# Designing a minibinder against a DUF3489 domain

The target was a DUF3489 domain-containing protein from Paracoccaceae.

Target sequence: MQDKTINNALLALRRQIDRDNLDGMDHVEALLSLRGVPIPRLSPARKPDVAGKGVMARMIIEALQAGHSTQSGVTAHVAARRPDLSEWDAYRRTSLCLARLKRSGRVVREGRAWRLANKGVIMA

Starting binder: MSKEIADFMFNELVKAFKHGYYPVEDAIFMTENIIYDIEDKPEFKEHVKKFKELLELYKEKRNQ

A model of the two together, with the target as the first chain:
């Protein structure tokens, strides 16, 4: 059988162990390491965003425009519009979207506060 | 944020540390944001300590 088939089965088992909180993660990772397979990051299971990614960024920008400046304040704005999200999911998605907006120059961090970037800085 | 949610967030970030769920910089970013939100609240004193220790582990991993 192909080495790719074995490696893919181990990677799939690793995802299942993580998703279902099963025992055996250390053993599967050890087997992957012995086989020389790079161990990738795991994505959290079953956290689809049916509203789409542009909607999250829009809600965050709206929260900042409304005067919210903390992670908690922005998350509360998002959670009010997405009651389907758990508190952790709203917090996590808000934090990751803020990081993306910061990397793209749309927001800036000043100490512990978030703000929309000024036009001159963004245009650069 | 409740203490139950803070416990859940801590366990998720510990799991993410062990299994590499996020780029290390994003994990640092999330952990810092949680600390900033709770560090001035006395009911979260022990959580702040735990999150700060976890933050240092992520920072050490970044240096590898």
């Amino acid at each position: 059988m192909q080495d790719k088939t074995i490696n893919n089965a181990l990677l799939a088992l690793r995802r299942q162990i993580d998703r279902d909180n099963l025992d055996g993660m250390d053993h599967v990772e050890a087997l992957l390491s012995l086989r020389g397979v790079p161990i990738p990051r795991l994505s959290p299971a079953r956290k689809p965003d049916v509203a789409g990614k542009g909607v999250m960024a829009r809600m965050i920008i709206e929260a900042l425009q409304a005067g919210h400046s903390t992670q908690s304040g922005v998350t509360a704005h998002v959670a009010a519009r997405r009651p389907d999200l758990s508190e952790w999911d709203a917090y996590r998605r808000t934090s990751l979207c803020l990081a993306r907006l910061k990397r793209s120059g749309r927001v800036v961090r000043e100490g512990r506060a978030w703000r929309l970037a000024n036009k001159g800085v963004i245009m650069a | 944020m409740s203490k139950e949610i803070a416990d859940f967030m801590f366990n998720e970030l510990v799991k993410a540390f062990k299994h590499g769920y996020y780029p290390v910089e994003d994990a640092i970013f999330m952990t810092e944001n949680i600390i900033y939100d709770i560090e001035d609240k006395p009911e979260f004193k022990e959580h702040v300590k735990k999150f700060k220790e976890l933050l240092e582990l992520y920072k050490e991993k970044r240096n590898q």

All structures and effects described here are model predictions, and none has been tested experimentally.

## Helix 1 near target E87 and W88

The first design made the substitution L13F in the binder's helix 1, where leucine only grazed target W88. Predicted affinity was essentially unchanged. The phenylalanine rested against W88, but binder F29 lost contact with target S95, so gain and loss may have cancelled. The starting binder remained the current lead.

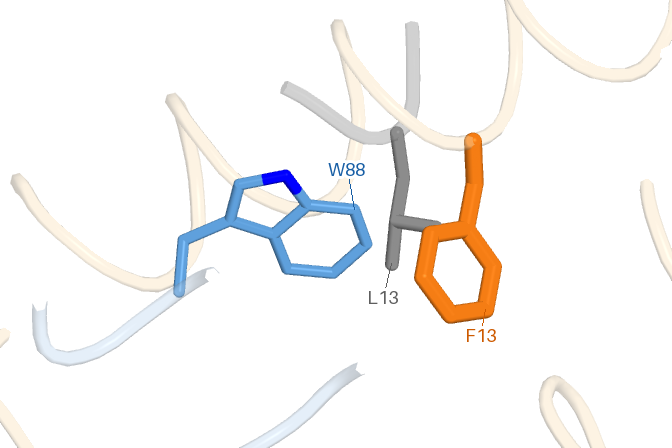
L13F beside target W88, with the old side chain gray, the new one orange and target residues blue. The close-ups each come from a single predicted structure, whose polar contacts are dashed; only those that persist from model to model count as bonds in the text.

In the same helix, I5L changed an isoleucine that lay against target E87. This design outperformed the starting binder in silico and became the current lead. Leucine touched the same residue, so contacts do not explain the gain, though leucine generally suits helices better than β-branched isoleucine.

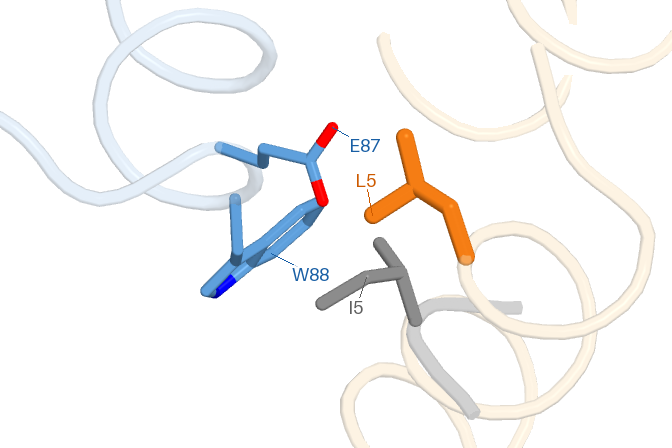
I5L with target E87 and W88.

## Helix 2 and its flanks

E39K reversed a charge in the loop after helix 2, where the binder's glutamate formed a salt bridge with target R112. Predicted affinity decreased. The lysine found no stable partner, and binder K41 now sat near R112, so repulsion had probably replaced attraction.

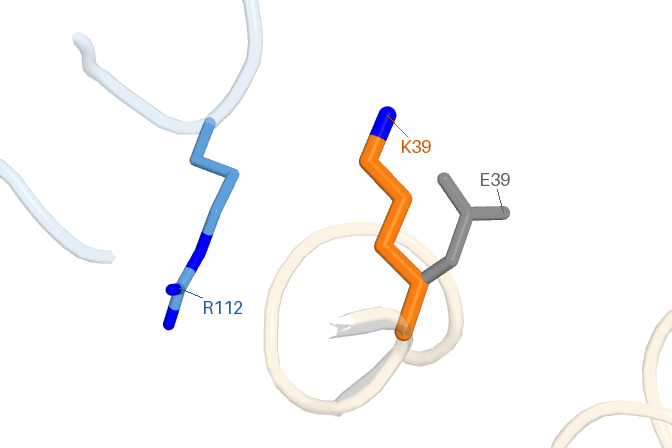
E39K near target R112, with the old binder overlaid on the new pose.

Binder D37, in helix 2, touched target Q71 and hydrogen-bonded to target Y91 and to both the side chain and backbone of target S72. With D37N, predicted affinity fell sharply, and the binder could not be placed reliably. Asparagine is nearly the same size, but it is neutral and swaps an acceptor oxygen for a donor group. The site therefore seemed to need a carboxylate.

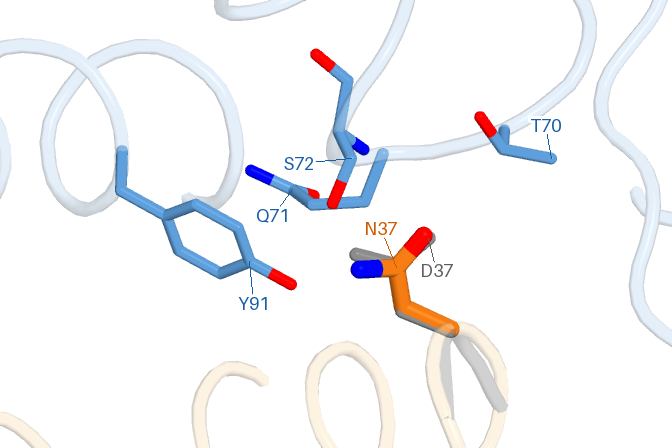
D37N overlaid on the earlier pose, with target T70, Q71, S72 and Y91.

One helical turn earlier, N33F replaced an asparagine that touched target Q71 and hydrogen-bonded to target S95. The design underperformed badly in silico. No trustworthy binding arrangement emerged, perhaps because the ring was too bulky for this polar spot.

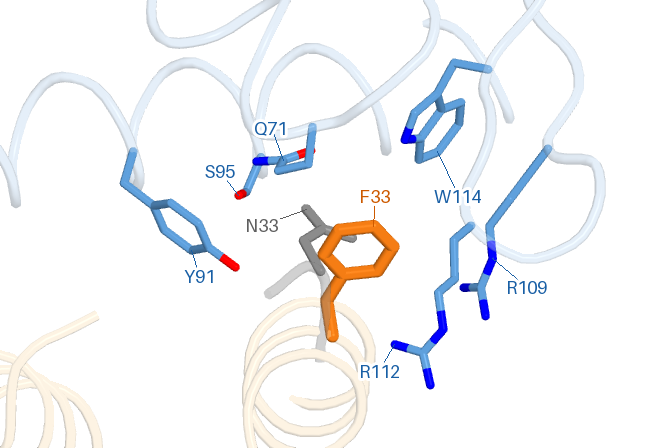
N33F among target Q71, Y91, S95, R109, R112 and W114.

D37E lengthened the acid that bonded to target S72 and Y91 by one methylene. Predicted affinity decreased. Glutamate kept those hydrogen bonds but no longer touched target Q71, and binder Y36 lost target R112. The extra reach probably shifted the helix, suggesting that length mattered as well as charge.

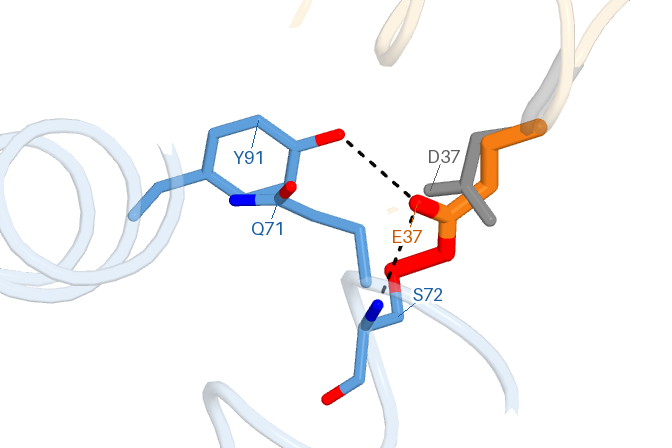
D37E with target Q71, S72 and Y91, the old binder overlaid on the new pose.

Back in helix 1, L5R put a positive charge where leucine met target E87. It underperformed the current lead in silico. Arginine did form a salt bridge with E87, but binder M1 lost target Y91 and binder E39 lost its bridge to target R112. The new ion pair apparently did not repay the disturbance elsewhere.

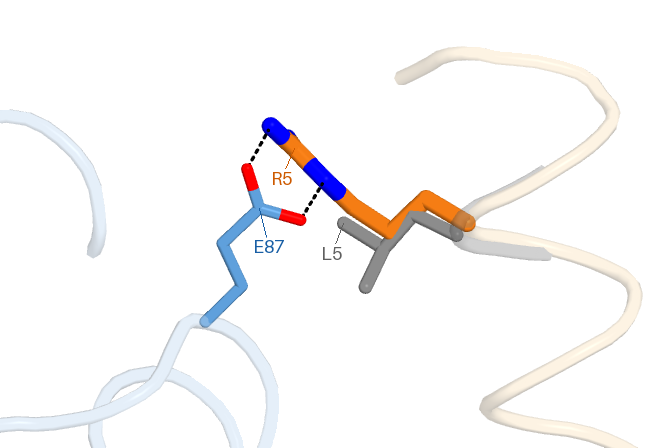
L5R beside target E87, with the old binder overlaid on the new pose.

D37Y placed an aromatic ring at the aspartate that bonded to target S72 and Y91. A large drop in predicted affinity followed, and the binder's position became uncertain. Tyrosine is both neutral and bulky, so this result also pointed to a need for a short acid.

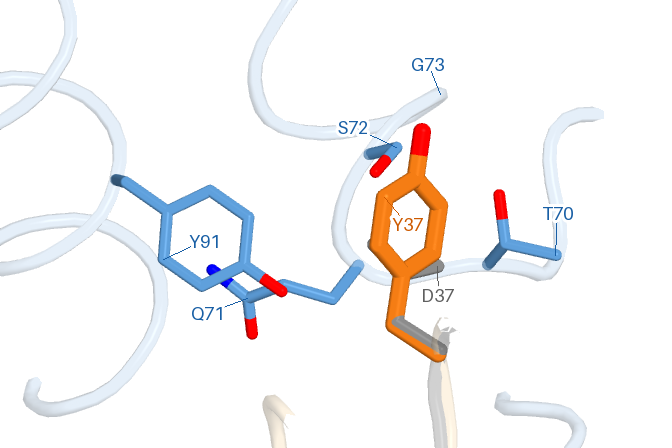
D37Y overlaid on the earlier pose, with target T70, Q71, S72, G73 and Y91.

## The centre of the interface

In helix 2, F29L shrank a side chain that lay against target S95, L98, A99 and W114. Predicted affinity increased greatly, and this design became the current lead, carrying I5L with it. Leucine's own contact narrowed to A99, but binder N33 gained a hydrogen bond to target W114, binder E32 reached target R109, and binder H19 reached target L42. The smaller side chain may have let the whole binder seat better.

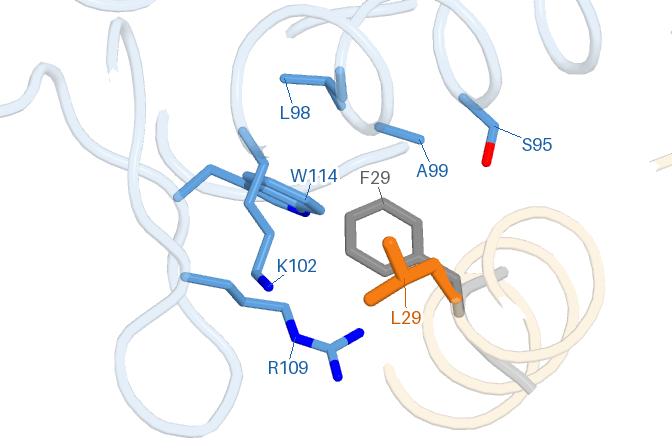
F29L with target S95, L98, A99, K102, R109 and W114.

Y22H altered the loop between the binder's helices, where tyrosine rested on target P44, R92 and L96. The design strongly underperformed in silico. Histidine held no lasting contact, and the new contacts of binder H19 and E32 disappeared. Its smaller, more polar ring probably could not cover the same surface.

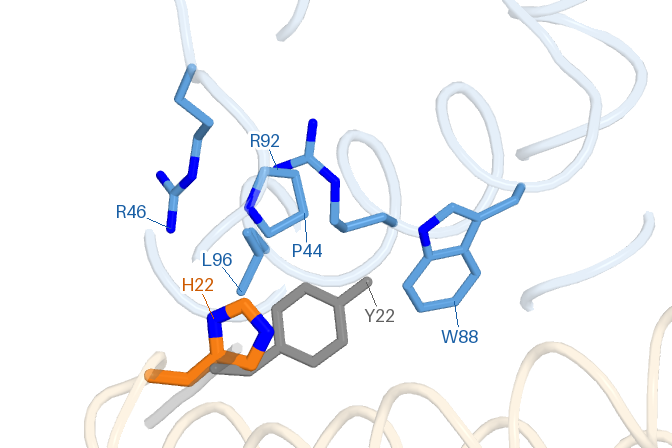
Y22H with target P44, R46, W88, R92 and L96.

Binder I34, in helix 2, leaned on target Y91. The substitution I34N decreased predicted affinity. Asparagine only brushed target Y91 and S95, while binder M9 and E12 moved from target W88 to R92. Losing a well-fitted hydrophobic contact seemed to let helix 1 slide.

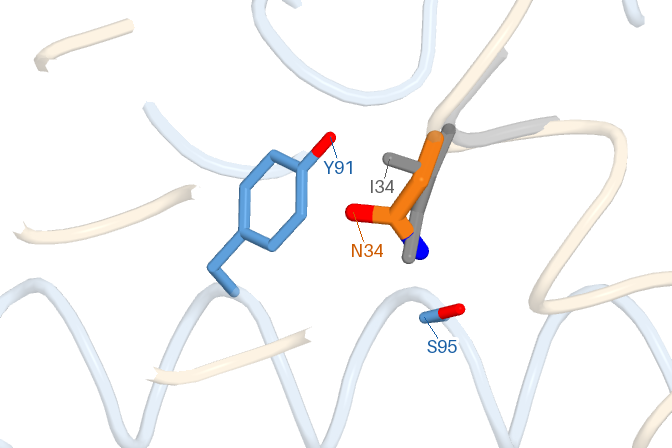
I34N with target Y91 and S95, the old binder overlaid on the new pose.

N33S shortened an asparagine that by then hydrogen-bonded to target Q71, R109 and W114. Predicted affinity increased, and the design became the current lead. Serine gave up those bonds and simply touched Q71, and binder D37 lost its bond to the backbone of target S72. However, binder M30 gained contact with target R92, and the backbone of binder I34 bonded to target Y91. Taken with N33F, this suggested that small size mattered more here than hydrogen bonding.

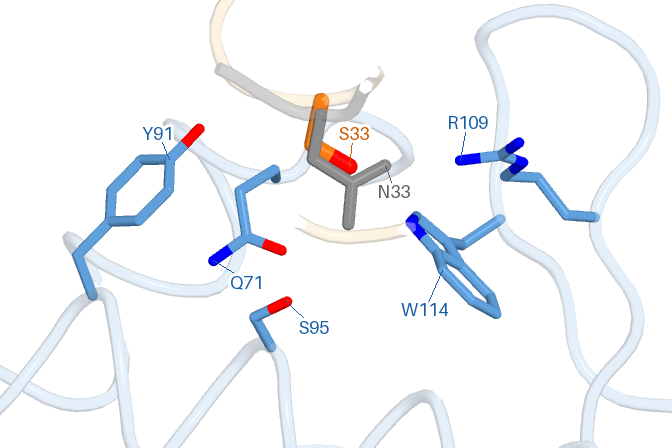
N33S among target Q71, Y91, S95, R109 and W114.

## Charged and aromatic contacts around the centre

Binder E32, in helix 2, formed a salt bridge with target R109. E32W caused a steep fall in predicted affinity and left no dependable model of the complex. Either the lost charge or the bulky indole could have been responsible.

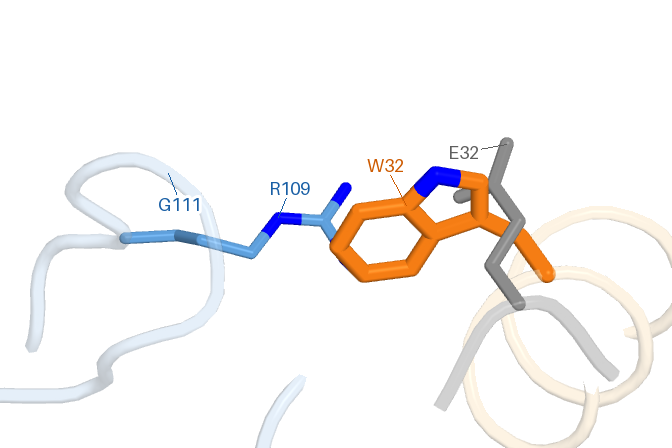
E32W with target R109 and G111.

D26Q neutralized a helix 2 aspartate that touched target L96 and A99 and paired with target R103. It underperformed in silico by a wide margin. Glutamine still touched L96 and A99 but made no salt bridge, which points to the charge as the important feature.

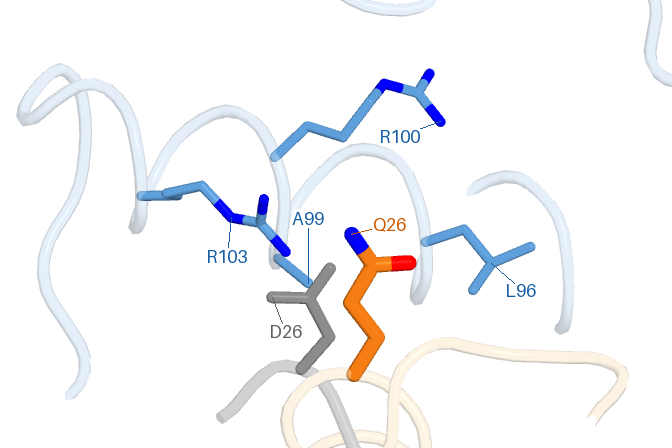
D26Q with target L96, A99, R100 and R103.

I34F enlarged the binder side chain lying against target Y91. Predicted affinity decreased. The ring still met Y91, but the backbone hydrogen bond disappeared, and binder Y22 and M30 lost target R92. Since asparagine had also fared worse, the position seemed to need both moderate size and hydrophobicity.

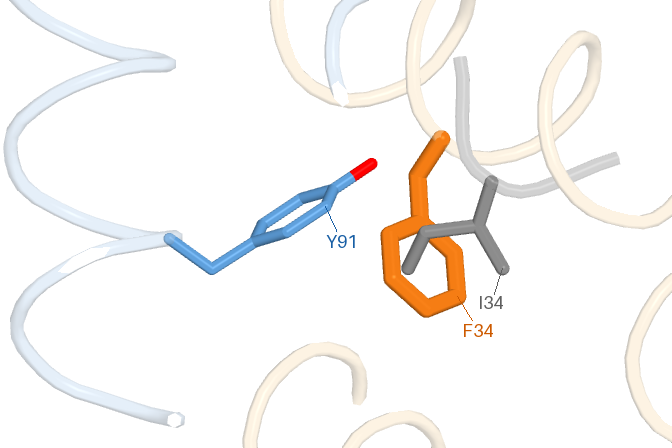
I34F beside target Y91.

In helix 1, F8Y added a hydroxyl to the ring that rested on target W88. The design performed about as well as the current lead in silico and was not kept. Tyrosine preserved the contact, and binder K15 gained a salt bridge to target D18 without evident benefit. The hydroxyl appeared to be merely tolerated.

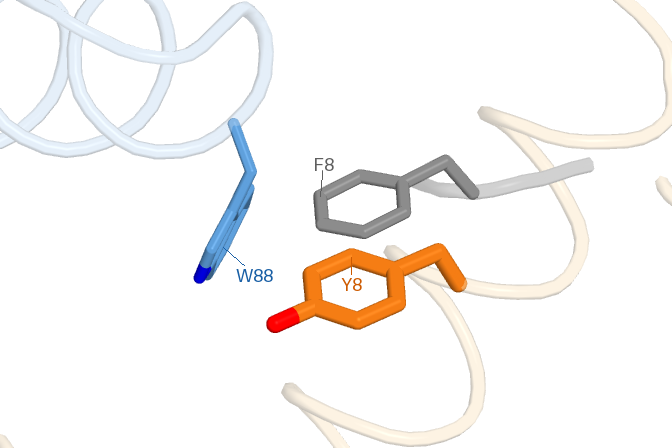
F8Y beside target W88.

K15R changed a helix 1 lysine that hydrogen-bonded to the backbone of target D18. Predicted affinity decreased. Arginine formed a salt bridge with D18, but binder M9 and E12 lost target W88, and binder Y22 lost target R92. As with L5R, a new ion pair seemed to come at the expense of the wider fit.

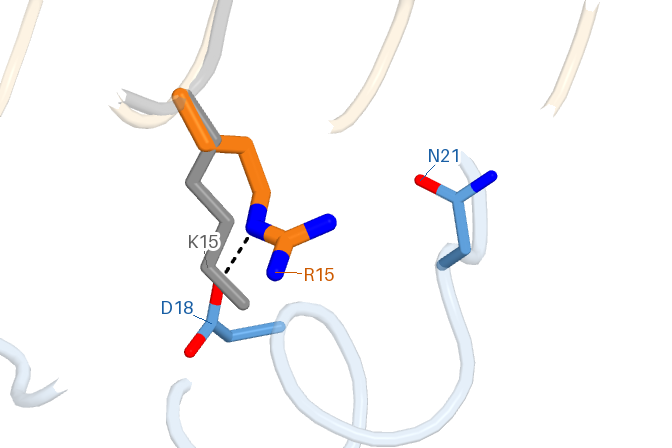
K15R with target D18 and N21, the old binder overlaid on the new pose.

## What the target wants from a binder

The best design combined I5L, F29L and N33S. It far outperformed the starting binder in silico, and its interface was modelled with confidence.

Final binder: MSKELADFMFNELVKAFKHGYYPVEDAILMTESIIYDIEDKPEFKEHVKKFKELLELYKEKRNQ

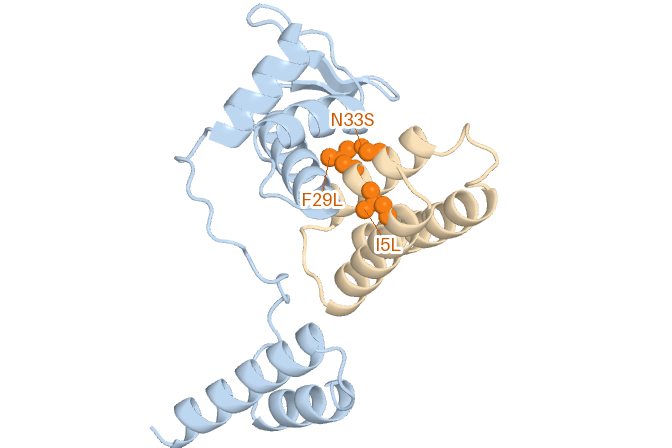
The final complex, with the target pale blue, the binder pale orange and side chains that differ from the start as orange spheres.

The predictions favor acidic binder residues facing the target's arginines: D26 for R103, E32 for R109 and E39 for R112. They also favor aspartate at binder position 37, bonded to target S72 and Y91, where even glutamate did less well.

In the centre, they favor modest side chains on the binder: leucine at 29 against target A99 and W114, serine at 33 beside target Q71, and isoleucine at 34 on target Y91. Binder position 22 was better served by tyrosine than histidine over target R92 and L96. In helix 1, leucine was preferred at 5 and lysine at 15, while position 8 accepted either phenylalanine or tyrosine against target W88.

The models argue against removing those acids, placing aromatic rings at binder positions 32, 33, 34 or 37, and adding salt bridges that disturb existing packing. Across these designs, predicted affinity seemed to depend more on how the whole binder fitted than on how much any one residue touched.